# Designing a minibinder for glutamate-1-semialdehyde 2,1-aminomutase

An arginine on a surface loop marks this site on glutamate-1-semialdehyde 2,1-aminomutase from an Actinomycetes bacterium. A positively charged helix lies to one side of it, and strands bearing hydrophobic side chains lie to the other. Every structure here is computed, and each change in binding reflects how a model judges that variant's interface, with nothing measured.

Target sequence: MAATVATLKLLKSEAPHQAIAKTGTALMEGLRELFTKHGITHEIVGYPAVFNVRFDLQGPTDYRSAMKANRAMYLDFAFDLLQRGVRILPRGTWFLSSAHTDNDIAKTLATVDEVLGLRAT

Starting 63-residue binder: QTYMERVIEALRERAQGYYEKYLVAKEELENPEIEDPEYDEEDAQYFKGNVEDNYALVDFYES

Modelled complex:
């Protein structure tokens, strides 16, 4: 559902940062658990409101080729999520607003788990 | 400084870092005498995209 006037007003006060910190922390920790579960070396850094995710798998090739492969894999990940109704930014930045609910986080994490499981073959 | 002000500051700092890398990449791509460039066109577009992403979020949180 689109953001409401009440949601916009909450973004301008100190109270919304508590809700964002809770959901953002849950999302960051859930992502770490899922990437680890599926064998994806990664780094997640930043604030719960806005954090960055990068894949950091090492390959048999040089550093630059591995870096480009990790970026391409992240784009495929973002595309697979989008096909299942979860939109994320394609270069690793994740952001939250006070409008995001625990159910939104749970659905996101379930979709991530599904997408990452497709790689496991 | 409020939590959201710290978030916005971090976004601006990240965008600035990517912008500086973008400028290096652009200079290297425009100078054929550089024999061992650090960045290629894919890198330049990646840096530019990150600048755009982070500044869009600054606008989102400041609105």
């Amino acid at each position: 559902m689109a953001a409401t006037v009440a949601t916009l007003k909450l973004l301008k006060s100190e109270a919304p940062h508590q809700a964002i910190a809770k959901t953002g922390t849950a999302l960051m920790e859930g992502l770490r658990e899922l990437f680890t579960k599926h064998g994806i070396t990664h780094e997640i850094v930043g604030y719960p409101a806005v954090f960055n995710v990068r894949f950091d798998l090492q390959g048999p090739t040089d550093y630059r080729s591995a870096m480009k492969a990790n970026r391409a894999m992240y784009l495929d990940f973002a595309f697979d999520l989008l096909q299942r109704g979860v939109r994320i930014l394609p270069r690793g930045t994740w952001f939250l607003s006070s409008a995001h609910t625990d159910n939104d986080i749970a659905k996101t994490l379930a979709t991530v788990d599904e997408v990452l499981g497709l790689r496991a073959t | 400084q409020t939590y959201m002000e710290r978030v916005i500051e971090a976004l601006r700092e990240r965008a600035q870092g990517y912008y500086e890398k973008y400028l290096v990449a652009k200079e290297e791509l425009e100078n054929p005498e550089i024999e061992d460039p650090e960045y290629d066109e894919e890198d330049a577009q990646y840096f530019k995209g990150n600048v755009e992403d982070n500044y869009a979020l600054v606008d989102f949180y400041e609105s």

The arginine is target R91, which the binder's second helix meets with Y46, G49, N50 and D53. Further along, binder L57, F60 and Y61 cover the area around target F95 and L96. The first helix lies against target H17, Y47, A49 and V50, while binder D40, E42 and D43 face target R64, K68 and R71. Each candidate is built on, and compared with, the best design so far, called the parent sequence.

## N50Q

N50Q comes out ahead in the prediction. In the second helix, the binder's asparagine only rests against target R91. Glutamine keeps that contact and adds a hydrogen bond to the R91 backbone, probably because its extra methylene brings the amide within reach. Q50 joins the parent sequence.

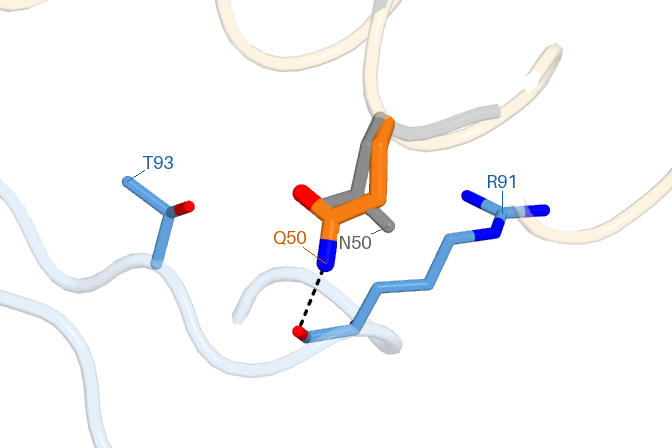
N50Q near target R91 and T93, with the old side chain in gray, the new one in orange and target residues in blue. Here and below, any dashes link polar atoms that lie close in one sampled model; only those that persist from model to model count as bonds in the text.

## E38D+D40S

E38D+D40S ranks lower. Both positions lie in the binder's connecting loop. Residue 38 keeps its backbone hydrogen bond to target R64, but serine at 40 only grazes R64 and K68, where aspartate forms salt bridges. Losing that charge is the likelier cause, although the edits are not separated. The parent sequence stands.

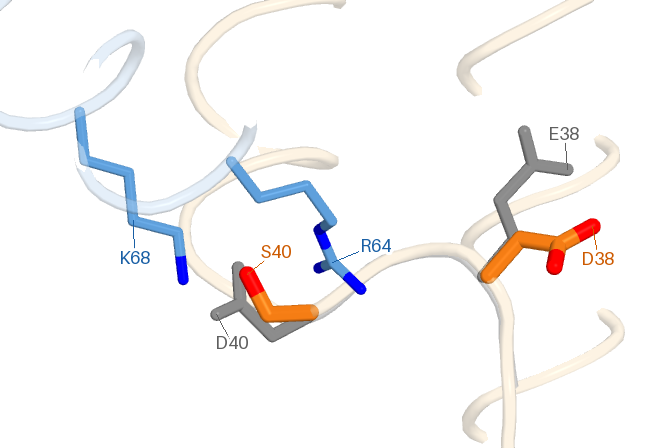
E38D+D40S beside target R64 and K68.

## Y3W+E42F

Y3W+E42F is expected to hurt binding. Binder Y3, in the first helix, lies against target H17, Y47 and A49 and hydrogen-bonds to the A49 backbone. Tryptophan loses that bond and sits against H17 and I20. In the second helix, F42 touches target K68 and R71 but cannot form glutamate's salt bridge with K68.

The pose also shifts. Binder Y39 reaches target R64 and binder Y46 bonds to the R91 backbone, while binder V7 leaves target Y47, A49 and V50. Either edit could be responsible, and neither is kept.

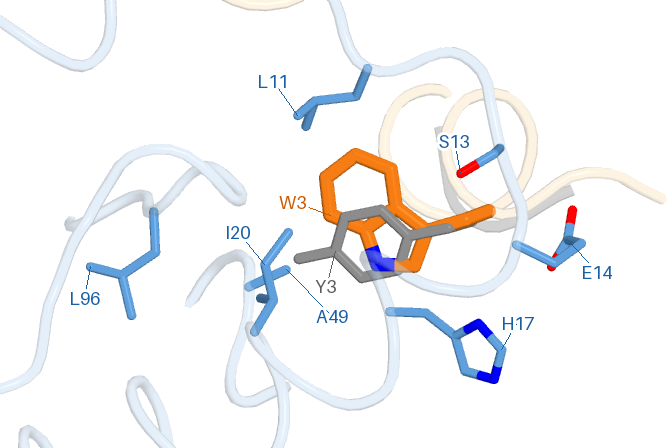
Y3W near target H17, I20 and A49, with the old binder laid onto the new pose.

## E20K+N54Q

The candidate carrying E20K+N54Q ranks higher. Position 20, in the binder's first helix, has no lasting contact with the target as either residue. In the second helix, N54 hardly reaches target T93, whereas the longer glutamine hydrogen-bonds to it. That bond is the visible explanation, though this pairing cannot exclude a contribution from the charge reversal. Both edits are carried forward.

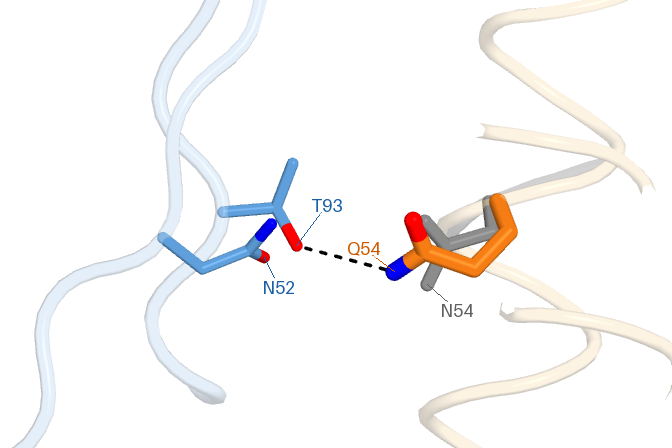
N54Q near target N52 and T93.

## E38G

E38G leaves the prediction about level. This loop residue bonds to target R64 through its backbone, which glycine can do too, and binder D43 gains a salt bridge with target K68. The glutamate side chain appears dispensable, but with no clear gain the parent sequence retains it.

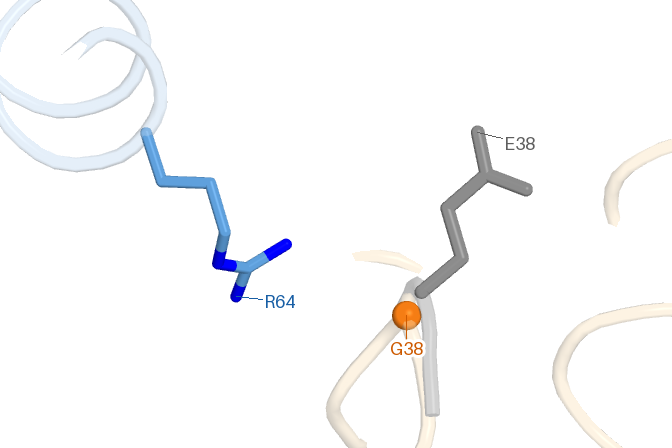
E38G beside target R64.

## Y3F+E38Y

Y3F+E38Y falls far behind in the prediction. Without the hydroxyl, binder F3 still touches target H17 and A49 but loses the bond to the A49 backbone and the contact with Y47. Binder Y38 keeps its backbone bond to target R64 and also leans on that residue. The visible losses are at position 3, suggesting that the hydroxyl helps seat the first helix, though a cost from the bulky Y38 remains possible. Both edits are dropped.

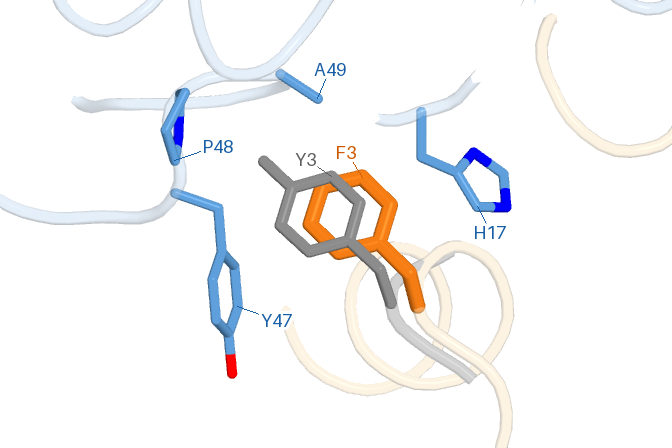
Y3F among target H17, Y47, P48 and A49.

## P37M

P37M ranks about the same as the parent sequence. Neither proline nor methionine makes a persistent target contact from this loop position, so the extra hydrophobic surface seems to have nothing to cover. P37 stays.

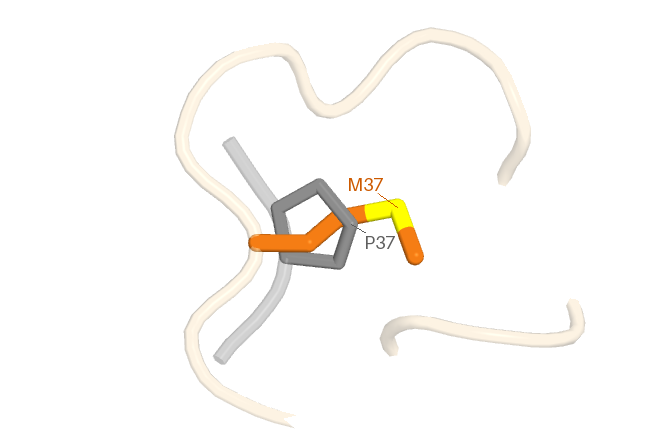
P37M, with no target residue close enough to be drawn.

## Y46F

Y46F makes little difference to predicted binding. Either ring lies against target R71 and R91 from the second helix, and with phenylalanine the backbone of binder G49 regains a hydrogen bond to R91 seen in the starting design. Aromatic faces suit arginine's flat, charged end, so the ring probably matters more than the hydroxyl. The parent sequence keeps tyrosine.

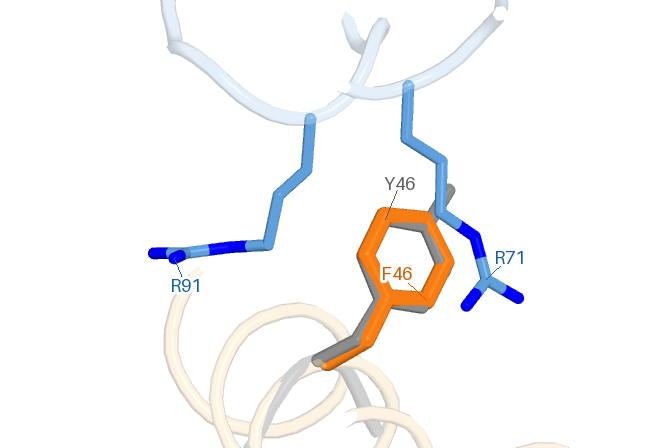
Y46F against target R71 and R91.

## L11F

L11F is expected to hurt binding badly. Both side chains reach from the binder's first helix to target V50, but with phenylalanine, binder Y3 loses its contact with target Y47. The rigid ring may be too bulky to let the helix settle, although the contacts alone hardly explain so large a drop. Leucine is retained.

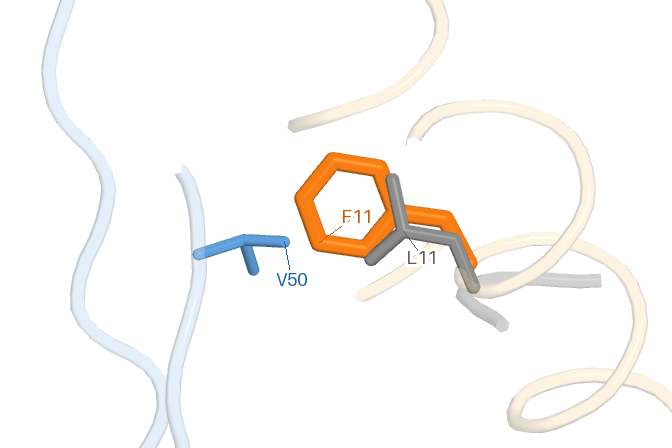
L11F against target V50.

## M4F+L11S

M4F+L11S comes out behind in the prediction. In the first helix, phenylalanine at 4 extends methionine's contact with target H17 to include I20, while serine at 11 nearly loses touch with target V50. Binder L57 picks up V50 and binder G49 bonds to target R91, yet these gains do not offset the change. The small, polar serine plausibly leaves V50 poorly covered, but M4F may share the cost. Neither edit is adopted.

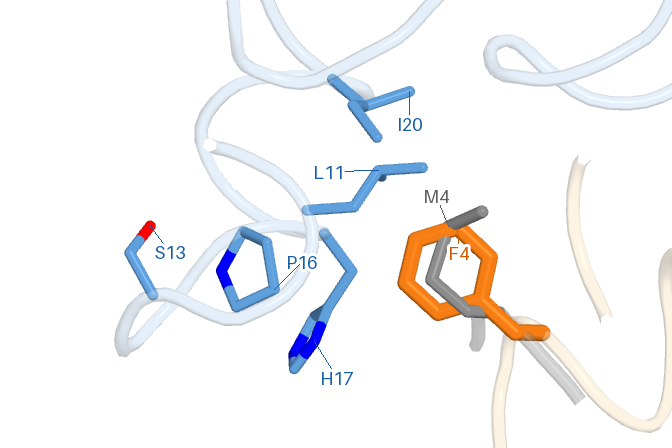
M4F near target P16, H17 and I20.

## E38Q

With E38Q, the ranking is essentially unchanged. Glutamine removes the charge and preserves the backbone hydrogen bond to target R64. As with glycine, this suggests that the main chain does the work at this loop position. The parent sequence is unaltered.

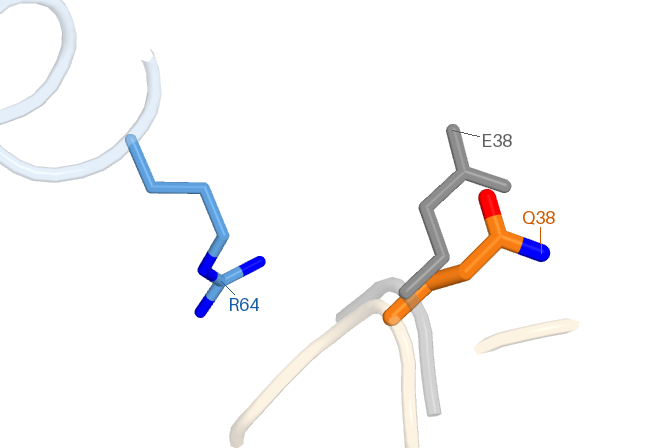
E38Q beside target R64.

## R14M

R14M ranks far lower. In the parent sequence, binder R14 extends from the first helix to lie against target N52 and hydrogen-bond to it. With methionine, the model cannot place the binder reliably, so there are no new contacts to interpret. Methionine is long but lacks arginine's charge and side-chain donors, which suggests that this polar contact helps fix the pose. R14 remains.

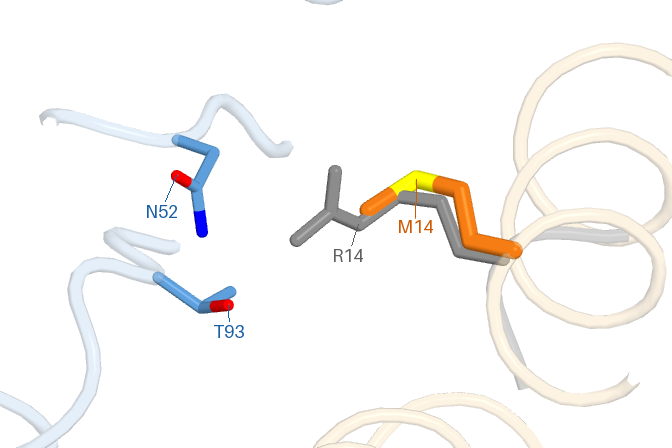
R14M near target N52 and T93.

## D53E

D53E is expected neither to help nor to hurt appreciably. Glutamate preserves the second helix's salt bridge with target R91 and adds some packing against it, while binder Y61 loses contact with target V50. Either acid appears able to serve the arginine, and aspartate stays.

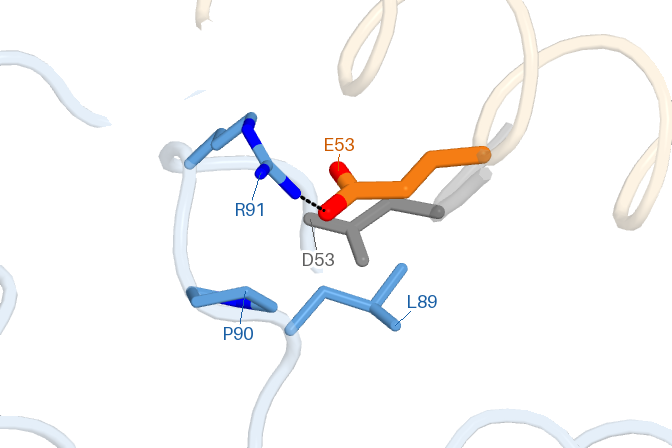
D53E near target L89, P90 and R91.

## L57V

L57V is expected to help binding. Binder L57 touches target L89, T93 and F95, whereas valine touches only F95. Elsewhere, however, binder G49 regains its backbone bond to target R91 and binder Y61 settles against target L96. The shorter hydrophobic side chain may let the second helix sit more comfortably along its length. V57 enters the parent sequence.

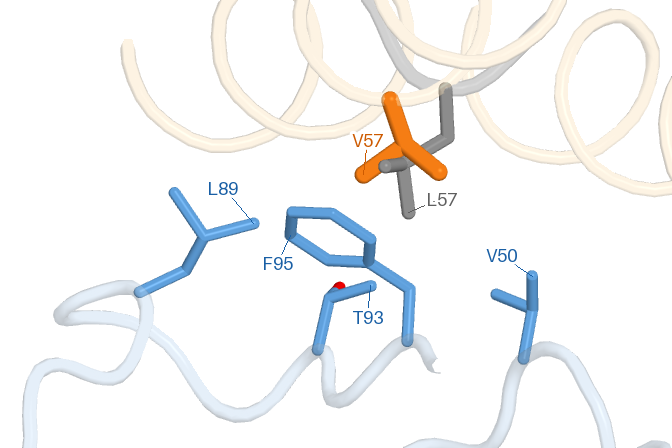
L57V among target V50, L89, T93 and F95.

## Y61W

The prediction puts Y61W behind the parent sequence. Near the end of the second helix, tyrosine hydrogen-bonds to the backbones of target A49 and L96 and lies against V50 and L96. Tryptophan touches A49 and V50 and keeps the L96 bond, but gives up the A49 bond and the packing on L96. Binder A10 also leaves target Y47. A hydroxyl can both donate and accept hydrogen bonds, while the indole nitrogen only donates, which may be why tyrosine fits better. Y61 is kept.

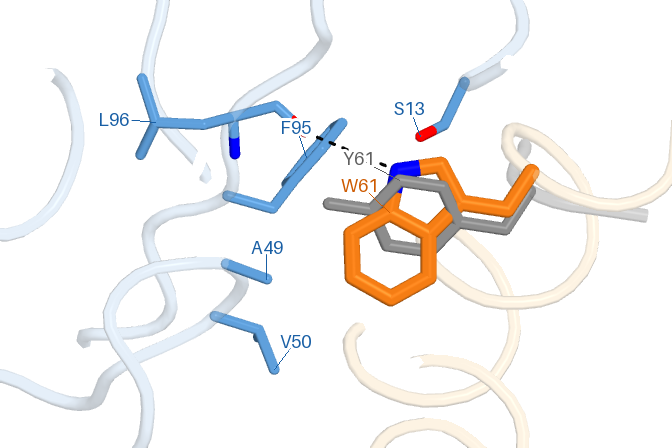
Y61W among target A49, V50, F95 and L96.

## Y46F+Q54N

Y46F+Q54N ranks below the parent sequence. Binder F46 still lies against target R71 and R91, but the shorter N54 loses the hydrogen bond to target T93. Binder G49 also loses its bond to R91, and binder Y61 its contact with target V50. Since Y46F alone changed little on an earlier parent, suspicion falls on Q54N. The pair is set aside.

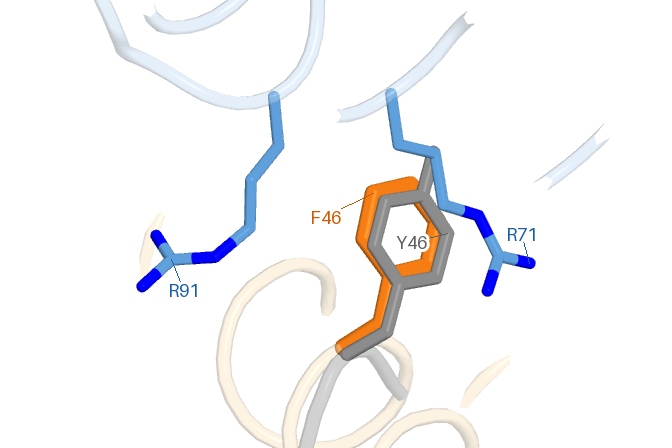
Y46F beside target R71 and R91, in the candidate that also carries Q54N.

## Y46F

On the present parent sequence, Y46F alone comes out about even in the prediction. The ring keeps its contacts with target R71 and R91. Binder Y3 and E42 lose packing against target Y47 and K68 respectively, at no evident cost. This points to Q54N as the source of the previous drop and supports a role for the T93 bond. Y46 stays.

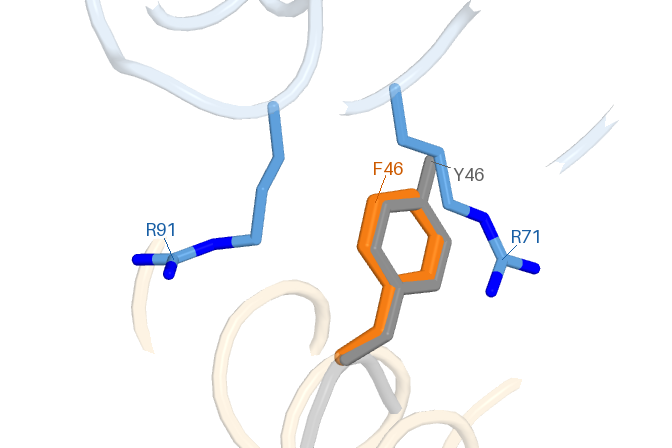
Y46F on its own, against target R71 and R91.

## E42W

E42W is expected to weaken binding. Tryptophan lies against target K68 and R71 but gives up the salt bridge with K68. The neighboring loop contacts change too: binder E38 loses its bond to target R64, and binder D40 its salt bridges with R64 and K68. New contacts from binder Y18 to target N52, and from binder E35 and Y39 to target R64, do not compensate. This basic patch seems to prefer an acid to a ring at position 42, so E42F may also have contributed to the earlier Y3W+E42F result. The edit is not kept.

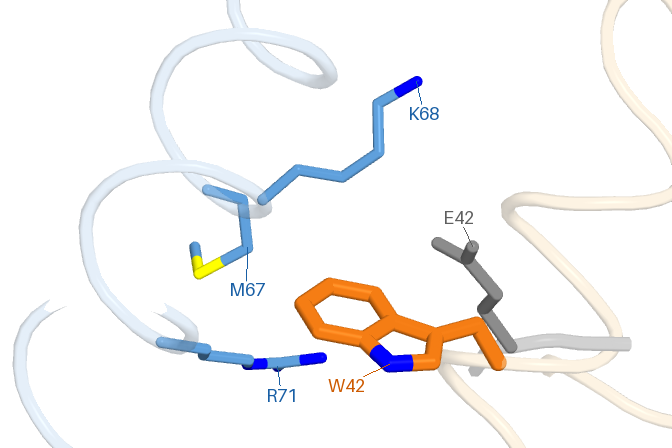
E42W near target M67, K68 and R71.

## The resulting design

The best design carries E20K+N50Q+N54Q+L57V. It ranks far above the starting binder, and its interface is predicted with confidence.

Final sequence: QTYMERVIEALRERAQGYYKKYLVAKEELENPEIEDPEYDEEDAQYFKGQVEDQYAVVDFYES

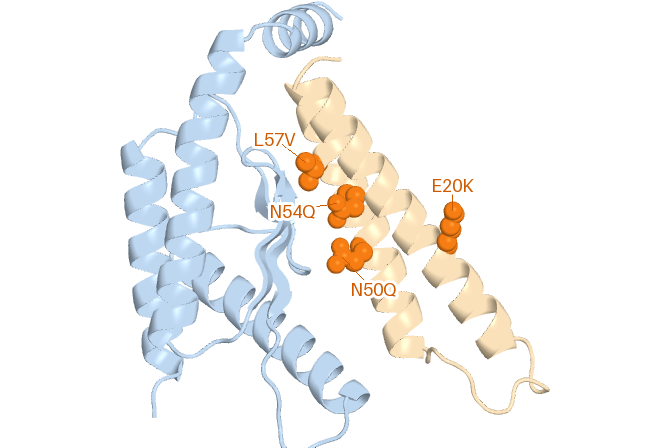
The final complex, with the target in pale blue, the binder in pale orange and the side chains that differ from the start as orange spheres.

## What this target wants

Around target R91, the predictions favor an aromatic ring at binder position 46, either acid at 53, and glutamine at 50 to reach the arginine's backbone. Glutamine at 54 appears to do the same for target T93. Against target F95, valine is preferred to leucine at binder position 57, alongside F60. Binder Y61 suits the backbones of target A49 and L96 better than tryptophan does.

On the binder's first helix, the predictions favor R14 against target N52 and a medium-sized aliphatic residue, L11, against target V50, with V7 and A10 covering target Y47. Tyrosine is the safest choice at position 3, although it was only replaced alongside other edits.

The target's R64, K68 and R71 are met by binder D40, E42 and D43, and candidates that remove the acid at 40 or 42 rank lower. Binder position 37 tolerates methionine, and position 38 tolerates glycine or glutamine. The predictions argue against larger rings at 11, 42 and 61, and against trading a hydrogen bond or salt bridge for hydrophobic bulk.